User: The target is a DUF6922 domain-containing protein from delta proteobacterium NaphS2.

Target sequence: MSKRVDVKSIFEPALFWDAQDIDPKRHSQYIIARVLDYGDEKDLRRLREMYSDSHLLEVVQNRRGLLPMTRRFWTLYFGVSSKESR

Starting nanobody, numbered sequentially: EVQLQESGGGLVQAGGSLRLSCAASGSTSRFLGMGWYRQAPGKQREVVAVILHSGLTAYVDSVKGRFTISRDNAKNTVYLQMNSLKPEDTAVYYCNVLLKGPGYTEEWGKGTLVTVSS

Here is the predicted structure of the unmutated complex.
């Protein structure tokens, strides 16, 4: 009973060079982080169809291992206050 | 060994325009993203605008519609076109780059002062 969405058919397959059998539900933080680090506008649009902005923002704010510019960029993009810089 | 050189700062009257440039010099490097930051007296440094390797841009709300970040890959240079300047924009503006290497390297410029008089 495969209900799995093929993540590499949704996003640029090169984004997931190091993984197989990616599950959108179980691996959501991995998918989100990879698209935010490396994806283009088309990948972002698809990502936002799959996950809420609050989920994306949680990853932006909390996930270790993001590229340094990713956290800064997406914090600006989602319009989060600079309050976290206290 | 990448070095960043900001230029284009100065004194301008409110409503005026300035174009900041940040040229990267040194060995071969690959940009992952570039940005402009500013620090006003008595305040923390804040991000102003970022451009990613993909070409995506983002801006702090206070400058949207007035500032434009752009990049010239042939010159390894990022620009910040600042229009409709306000006294609140007065700050030292710093350029920043993220470079791909064995790990990731982040480099900062020395800053260029922008003063907007009323």
């Amino acid at each position: 009973m495969s209900k799995r969405v093929d993540v590499k058919s949704i996003f640029e397959p090169a984004l997931f060079w190091d993984a197989q059998d990616i599950d959108p539900k179980r691996h959501s933080q991995y998918i989100i982080a990879r698209v935010l680090d490396y994806g283009d506008e088309k990948d972002l649009r698809r990502l936002r169809e799959m996950y809420s902005d609050s989920h994306l923002l949680e990853v932006v704010q909390n996930r270790r291992g993001l590229l340094p510019m990713t956290r800064r960029f997406w914090t600006l993009y989602f319009g989060v206050s600079s309050k976290e810089s206290r | 060994e990448v070095q960043l050189q900001e230029s284009g700062g100065g004194l301008v009257q409110a409503g005026g325009s300035l174009r900041l440039s940040c040229a990267a010099s040194g060995s071969t490097s690959r940009f992952l993203g570039m940005g402009w930051y500013r620090q006003a007296p008595g305040k923390q440094r804040e991000v102003v605008a970022v451009i990613l390797h993909s070409g995506l841009t983002a801006y702090v709300d206070s400058v949207k519609g007035r500032f434009t970040i752009s990049r010239d890959n042939a010159k390894n240079t990022v620009y910040l076109q600042m229009n409709s300047l306000k006294p609140e924009d007065t700050a030292v503006y710093y350029c920043n780059v993220l470079l791909k290497g064995p790990g990731y390297t982040e480099e900062w410029g020395k800053g260029t002062l922008v003063t907007v008089s009323s």

Advisor: All structures and outcomes here are computed predictions, and real binding may differ.

User: The first round swaps three binder residues: Met34Tyr+Gly35Tyr+Tyr59Met. In CDR1, Met34 and Gly35 graze target Met69, while CDR2's Tyr59 brushes target Leu76. Does this favour binding or disfavour it?

Advisor: Disfavours it strongly, in the prediction. No reliable complex emerges. Two new rings may crowd the interface, but no single swap can be blamed.

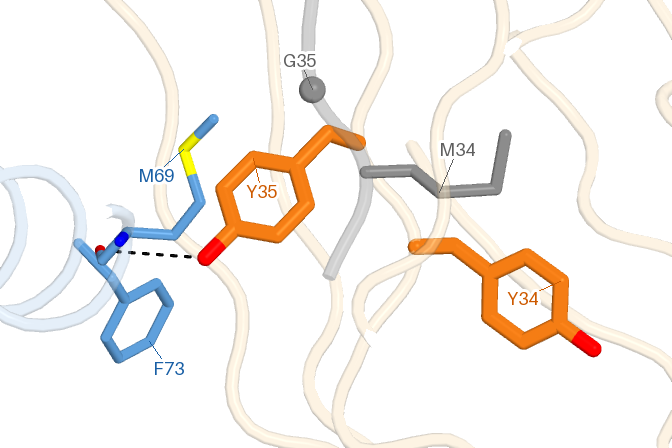
Met34Tyr and Gly35Tyr near target Met69 and Phe73, with old side chains gray, new ones orange and target residues blue. Each close-up shows one of several predicted models, with close polar atoms joined by dashes; the text follows the consensus of the predictions, so the two can differ.

User: Next, Leu32Ile+Leu52Arg+Tyr59Phe. Leu32 skims target Leu67, Leu52 in CDR2 rests on target Met69 and Phe73, and Tyr59 brushes Leu76. True or false: this variant binds less tightly than the running best.

Advisor: False; predicted binding is roughly equal. Ile32 meets target Tyr38 and Leu67, and Phe59 stays peripheral. Arg52 lies against target Phe73 and Trp74 and hydrogen-bonds to the backbone of Leu36 and Asp37, perhaps offsetting the lost Met69 contact.

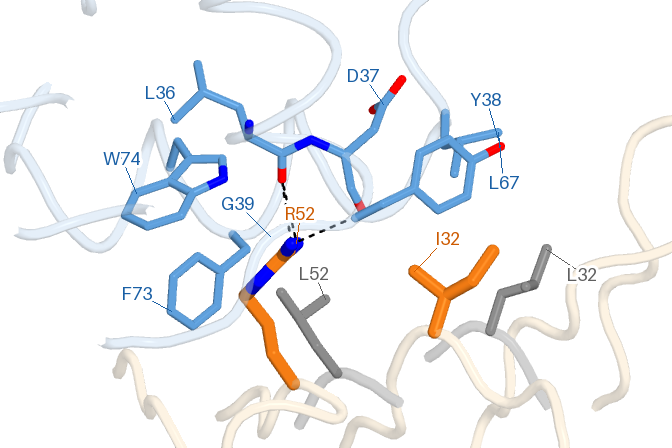
Leu32Ile and Leu52Arg with target Leu36, Asp37, Tyr38, Leu67, Phe73 and Trp74.

User: CDR2's Ala58 nestles against target Phe73, Leu76 and Tyr77. Is complex formation favoured or disfavoured by Ala58Leu?

Advisor: Heavily disfavoured, as modelled, with no dependable docking. Leucine suits hydrophobic neighbours chemically, but probably lacks room here.

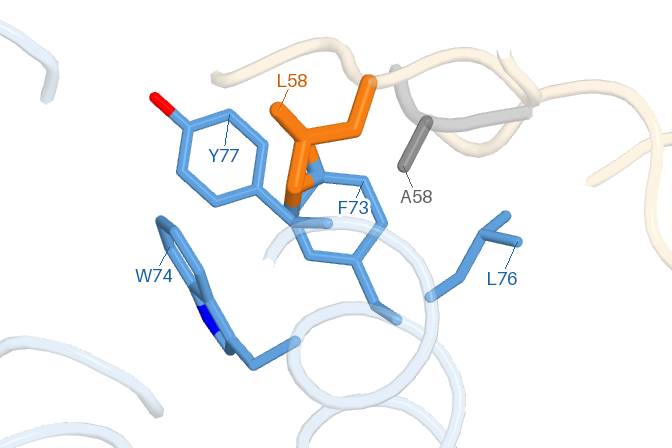
Ala58Leu beside target Phe73, Leu76 and Tyr77.

User: Ser29 in CDR1 and Pro102 in CDR3 make no lasting target contact, while CDR3's Tyr104 leans on target Leu67. Does Ser29Phe+Pro102Asp+Tyr104Phe favour binding or disfavour it?

Advisor: Neither, the prediction suggests. Phe29 and Asp102 stay unengaged, and Phe104 keeps the Leu67 contact, which apparently needs no hydroxyl.

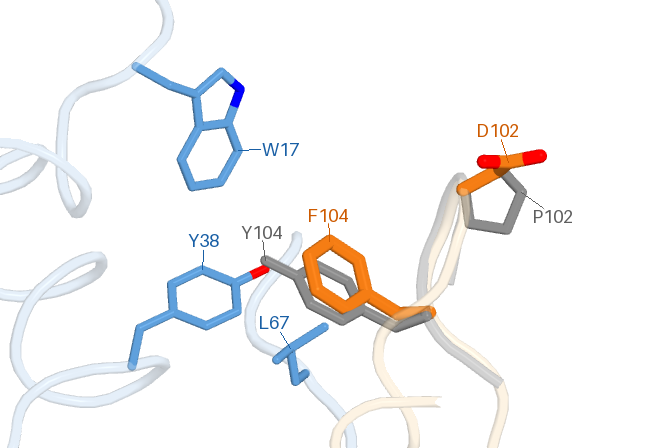
Tyr104Phe and Pro102Asp with target Trp17, Tyr38 and Leu67, the old binder overlaid on the new pose.

User: Leu56 in CDR2 touches target Phe73 and Trp74. True or false: Leu56Phe binds less tightly than the running best.

Advisor: False; computed binding is about level. The ring keeps both contacts and adds target Glu41, Leu44 and Tyr77, though wider coverage brings no clear gain.

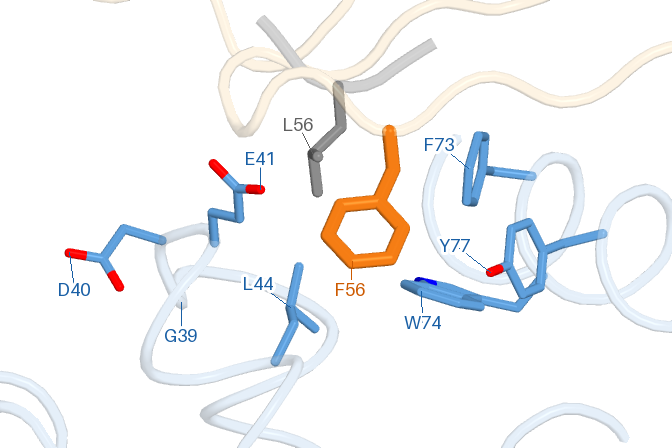
Leu56Phe among target Glu41, Leu44, Phe73, Trp74 and Tyr77.

User: Back to Leu52, against target Met69 and Phe73. Is complex formation favoured or disfavoured by Leu52His?

Advisor: Neither; predicted formation is essentially unaffected. His52 keeps Phe73, leaves Met69 and hydrogen-bonds to the target's Leu36 backbone. Like arginine, it seems to trade hydrophobic contact for a polar one.

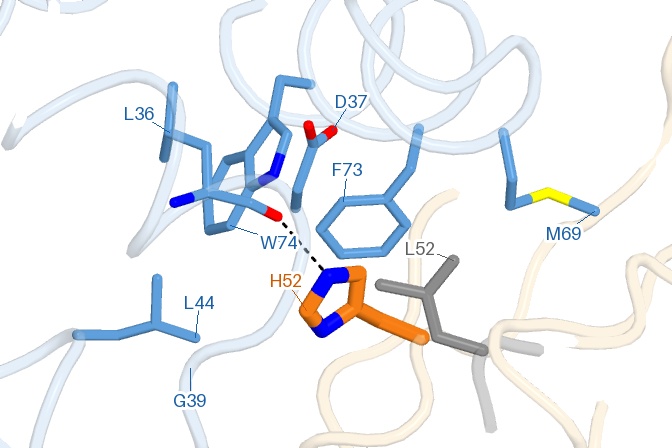
Leu52His with target Leu36, Met69 and Phe73.

User: CDR3's Glu106 forms a salt bridge with target Arg72. Does Glu106Trp favour binding or disfavour it?

Advisor: Disfavours it sharply in the model, which finds no trustworthy arrangement. Tryptophan removes the arginine's charge partner and adds bulk, and either could matter. The starting nanobody remains the running best.

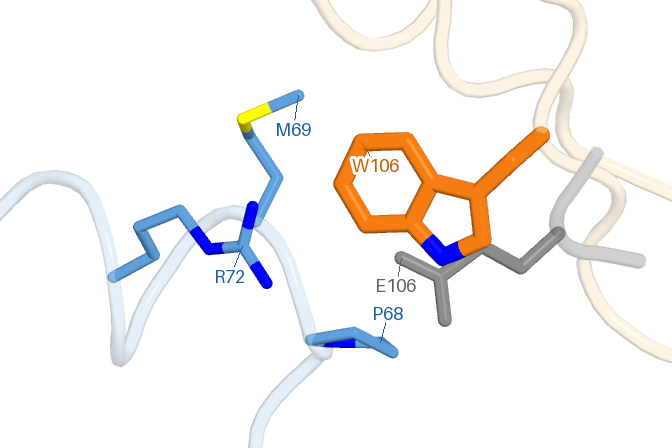
Glu106Trp near target Pro68, Met69 and Arg72.

User: Now Thr28Gly+Gly33Asp+Leu56Phe. In CDR1, Thr28 has no steady partner and Gly33 grazes target Met69; Leu56 touches target Phe73 and Trp74. True or false: this variant binds less tightly than the running best.

Advisor: False; it is predicted to bind more tightly and becomes the running best. Gly28 stays unengaged, Asp33 settles against Met69, and Phe56 again adds target Glu41, Leu44 and Tyr77. Leu56Phe alone was neutral, so the CDR1 swaps probably contribute, separately or in concert with it.

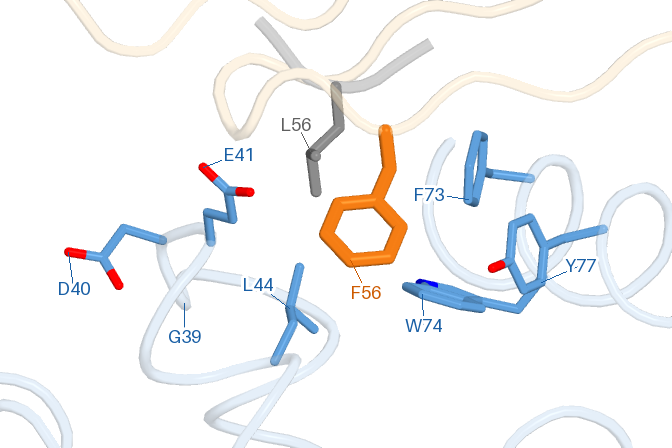
Leu56Phe with target Glu41, Leu44, Phe73, Trp74 and Tyr77.

User: Tyr104 now lies against target Leu67 and Pro68. Is complex formation favoured or disfavoured by Tyr104Ala?

Advisor: Neither, by prediction. Alanine only skims Leu67, so the ring seems dispensable in this design. The running best keeps tyrosine.

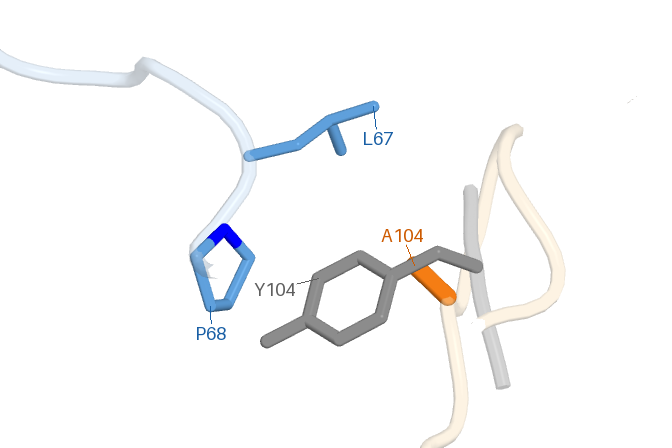
Tyr104Ala beside target Leu67 and Pro68.

User: Gly101 in CDR3 just brushes target Tyr38. Does Gly101Trp favour binding or disfavour it?

Advisor: Favours it, as computed, and the swap is carried forward. Trp101 itself still only brushes Tyr38, but elsewhere binder Arg30 gains a salt bridge and binder His53 a hydrogen bond, both to target Asp40. The benefit may be indirect, through a shift in the loops.

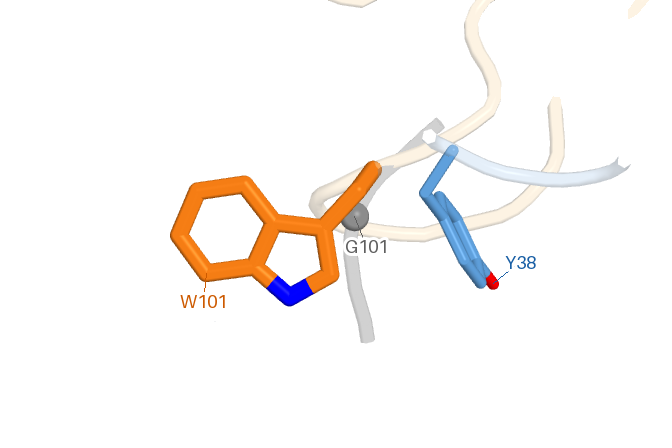
Gly101Trp near target Tyr38.

User: That His53, in CDR2, also rests on target Tyr38 and hydrogen-bonds to the backbone of Tyr38 and Gly39. True or false: His53Arg binds less tightly than the running best.

Advisor: True, its predicted binding is far weaker. Arg53 holds no steady contact. Binder Arg30 loses its bridge to Asp40, and binder Lys100 lets go of target Leu67 and the Asp37 backbone. Histidine's compact ring probably fits this loop in a way that long, flexible arginine cannot, despite the nearby acid.

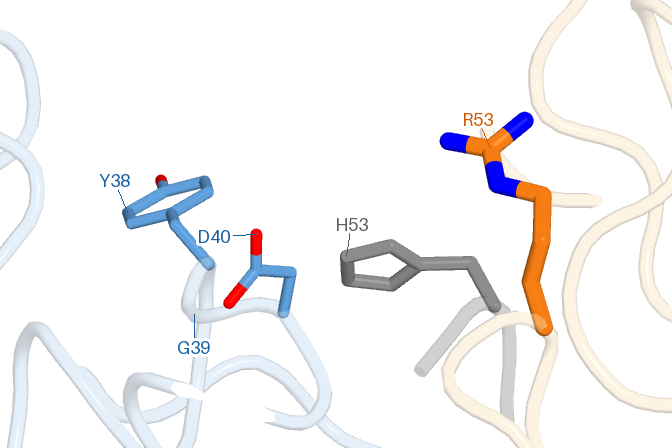
His53Arg with target Tyr38, Gly39 and Asp40.

User: Ala58 still sits against target Phe73, Leu76 and Tyr77. Is complex formation favoured or disfavoured by Ala58Ile?

Advisor: Strongly disfavoured in the prediction, with no credible binding position. Isoleucine is as large as leucine, again suggesting limited space.

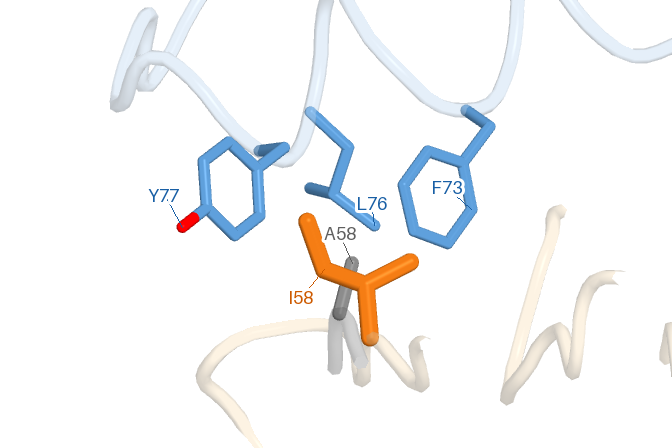
Ala58Ile beside target Phe73, Leu76 and Tyr77.

User: CDR3's Leu98 presses on target Met69. Does Leu98Ala favour binding or disfavour it?

Advisor: Favours it, the model suggests, giving a new running best. Ala98 still touches Met69, and binder Tyr104 now contacts that methionine and hydrogen-bonds to its backbone. Trimming leucine plausibly lets the tyrosine move in.

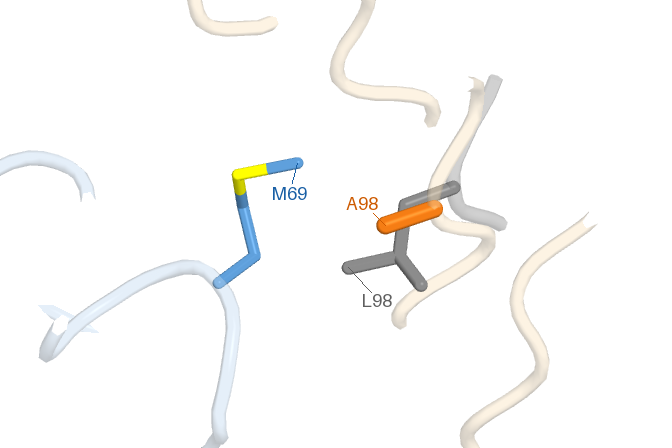
Leu98Ala against target Met69.

User: Ala58 again, with the same three target neighbours. True or false: Ala58Val binds less tightly than the running best.

Advisor: False; expected binding is roughly equal. Valine keeps target Phe73, Leu76 and Tyr77. One carbon smaller than leucine or isoleucine, it may mark the size limit, although the surrounding design has also changed. Alanine stays.

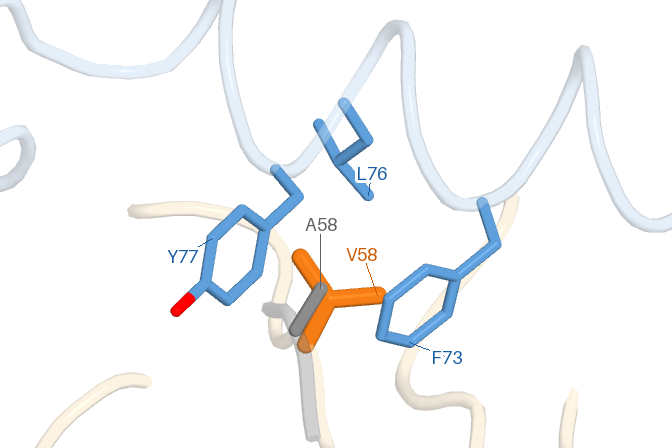
Ala58Val beside target Phe73, Leu76 and Tyr77.

User: Tyr59 grazes target Leu76. Is complex formation favoured or disfavoured by Tyr59Met alone?

Advisor: Neither; modelled formation hardly changes. Methionine is just as peripheral, hinting that the first round's drop came from the new tyrosines.

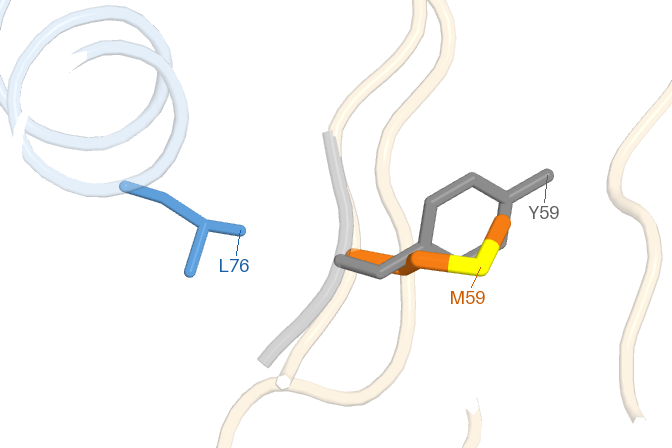
Tyr59Met near target Leu76.

User: CDR2's Ser54 touches target Asp40, Tyr59 grazes Leu76, and Ala98 meets Met69. Does Ser54Arg+Tyr59Arg+Ala98Ser favour binding or disfavour it?

Advisor: Disfavours it greatly, by prediction. All three keep their contacts, Arg54 adds a hydrogen bond to target Tyr38's backbone, and binder Phe56 reaches Asp40. However, binder His53 loses its bond to that backbone, binder Phe31 leaves Tyr38, and binder Leu52 leaves target Trp74. Arg54 may displace its neighbours, but the three effects cannot be separated.

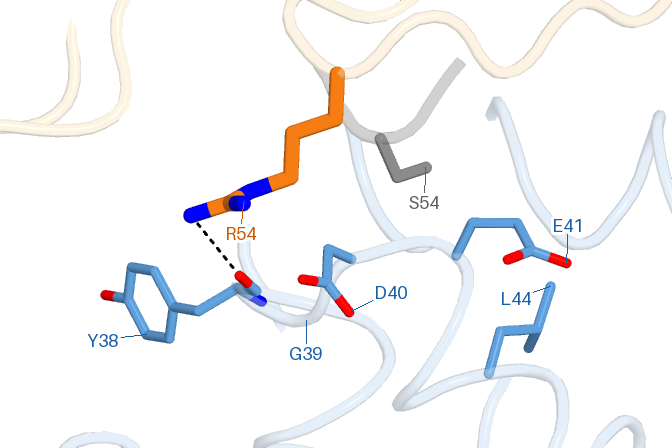
Ser54Arg with target Tyr38, Gly39 and Asp40.

User: Which design is best overall?

Advisor: The one carrying Thr28Gly+Gly33Asp+Leu56Phe+Leu98Ala+Gly101Trp, predicted to bind far better than the start, with a confidently modelled interface.

Its sequence: EVQLQESGGGLVQAGGSLRLSCAASGSGSRFLDMGWYRQAPGKQREVVAVILHSGFTAYVDSVKGRFTISRDNAKNTVYLQMNSLKPEDTAVYYCNVALKWPGYTEEWGKGTLVTVSS

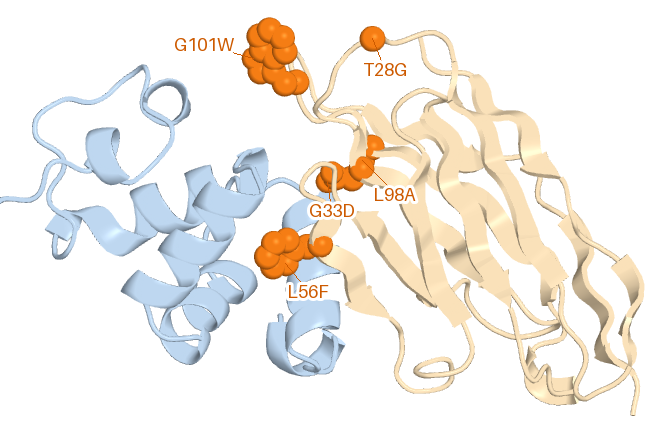
The final complex, target pale blue and binder pale orange, with side chains that differ from the start as orange spheres.

User: What does this target want from a binder?

Advisor: The predictions favour covering the target's helical patch of Phe73, Trp74, Leu76 and Tyr77 with hydrophobic side chains: binder Val47, Val50, Leu52, Phe56 and a small residue at 58, alanine or valine. Position 52 also accepts polar side chains that reach the target's backbone.

Polar anchors flank that patch. Binder Glu106 and framework Tyr37 hold target Arg72. Binder His53 grips the target's Tyr38 to Asp40 loop, supported by binder Arg30, Phe31, Ser54 and, seemingly indirectly, Trp101. Around target Met69, the predictions prefer alanine to leucine at binder position 98, with binder Asp33 and Tyr104 alongside. Binder position 59 tolerates phenylalanine or methionine.

They argue against leucine or isoleucine at 58, arginine at 53 and tryptophan at 106. Paired tyrosines at 34 and 35 and arginine at 54 are also suspect, though these appear only alongside other swaps.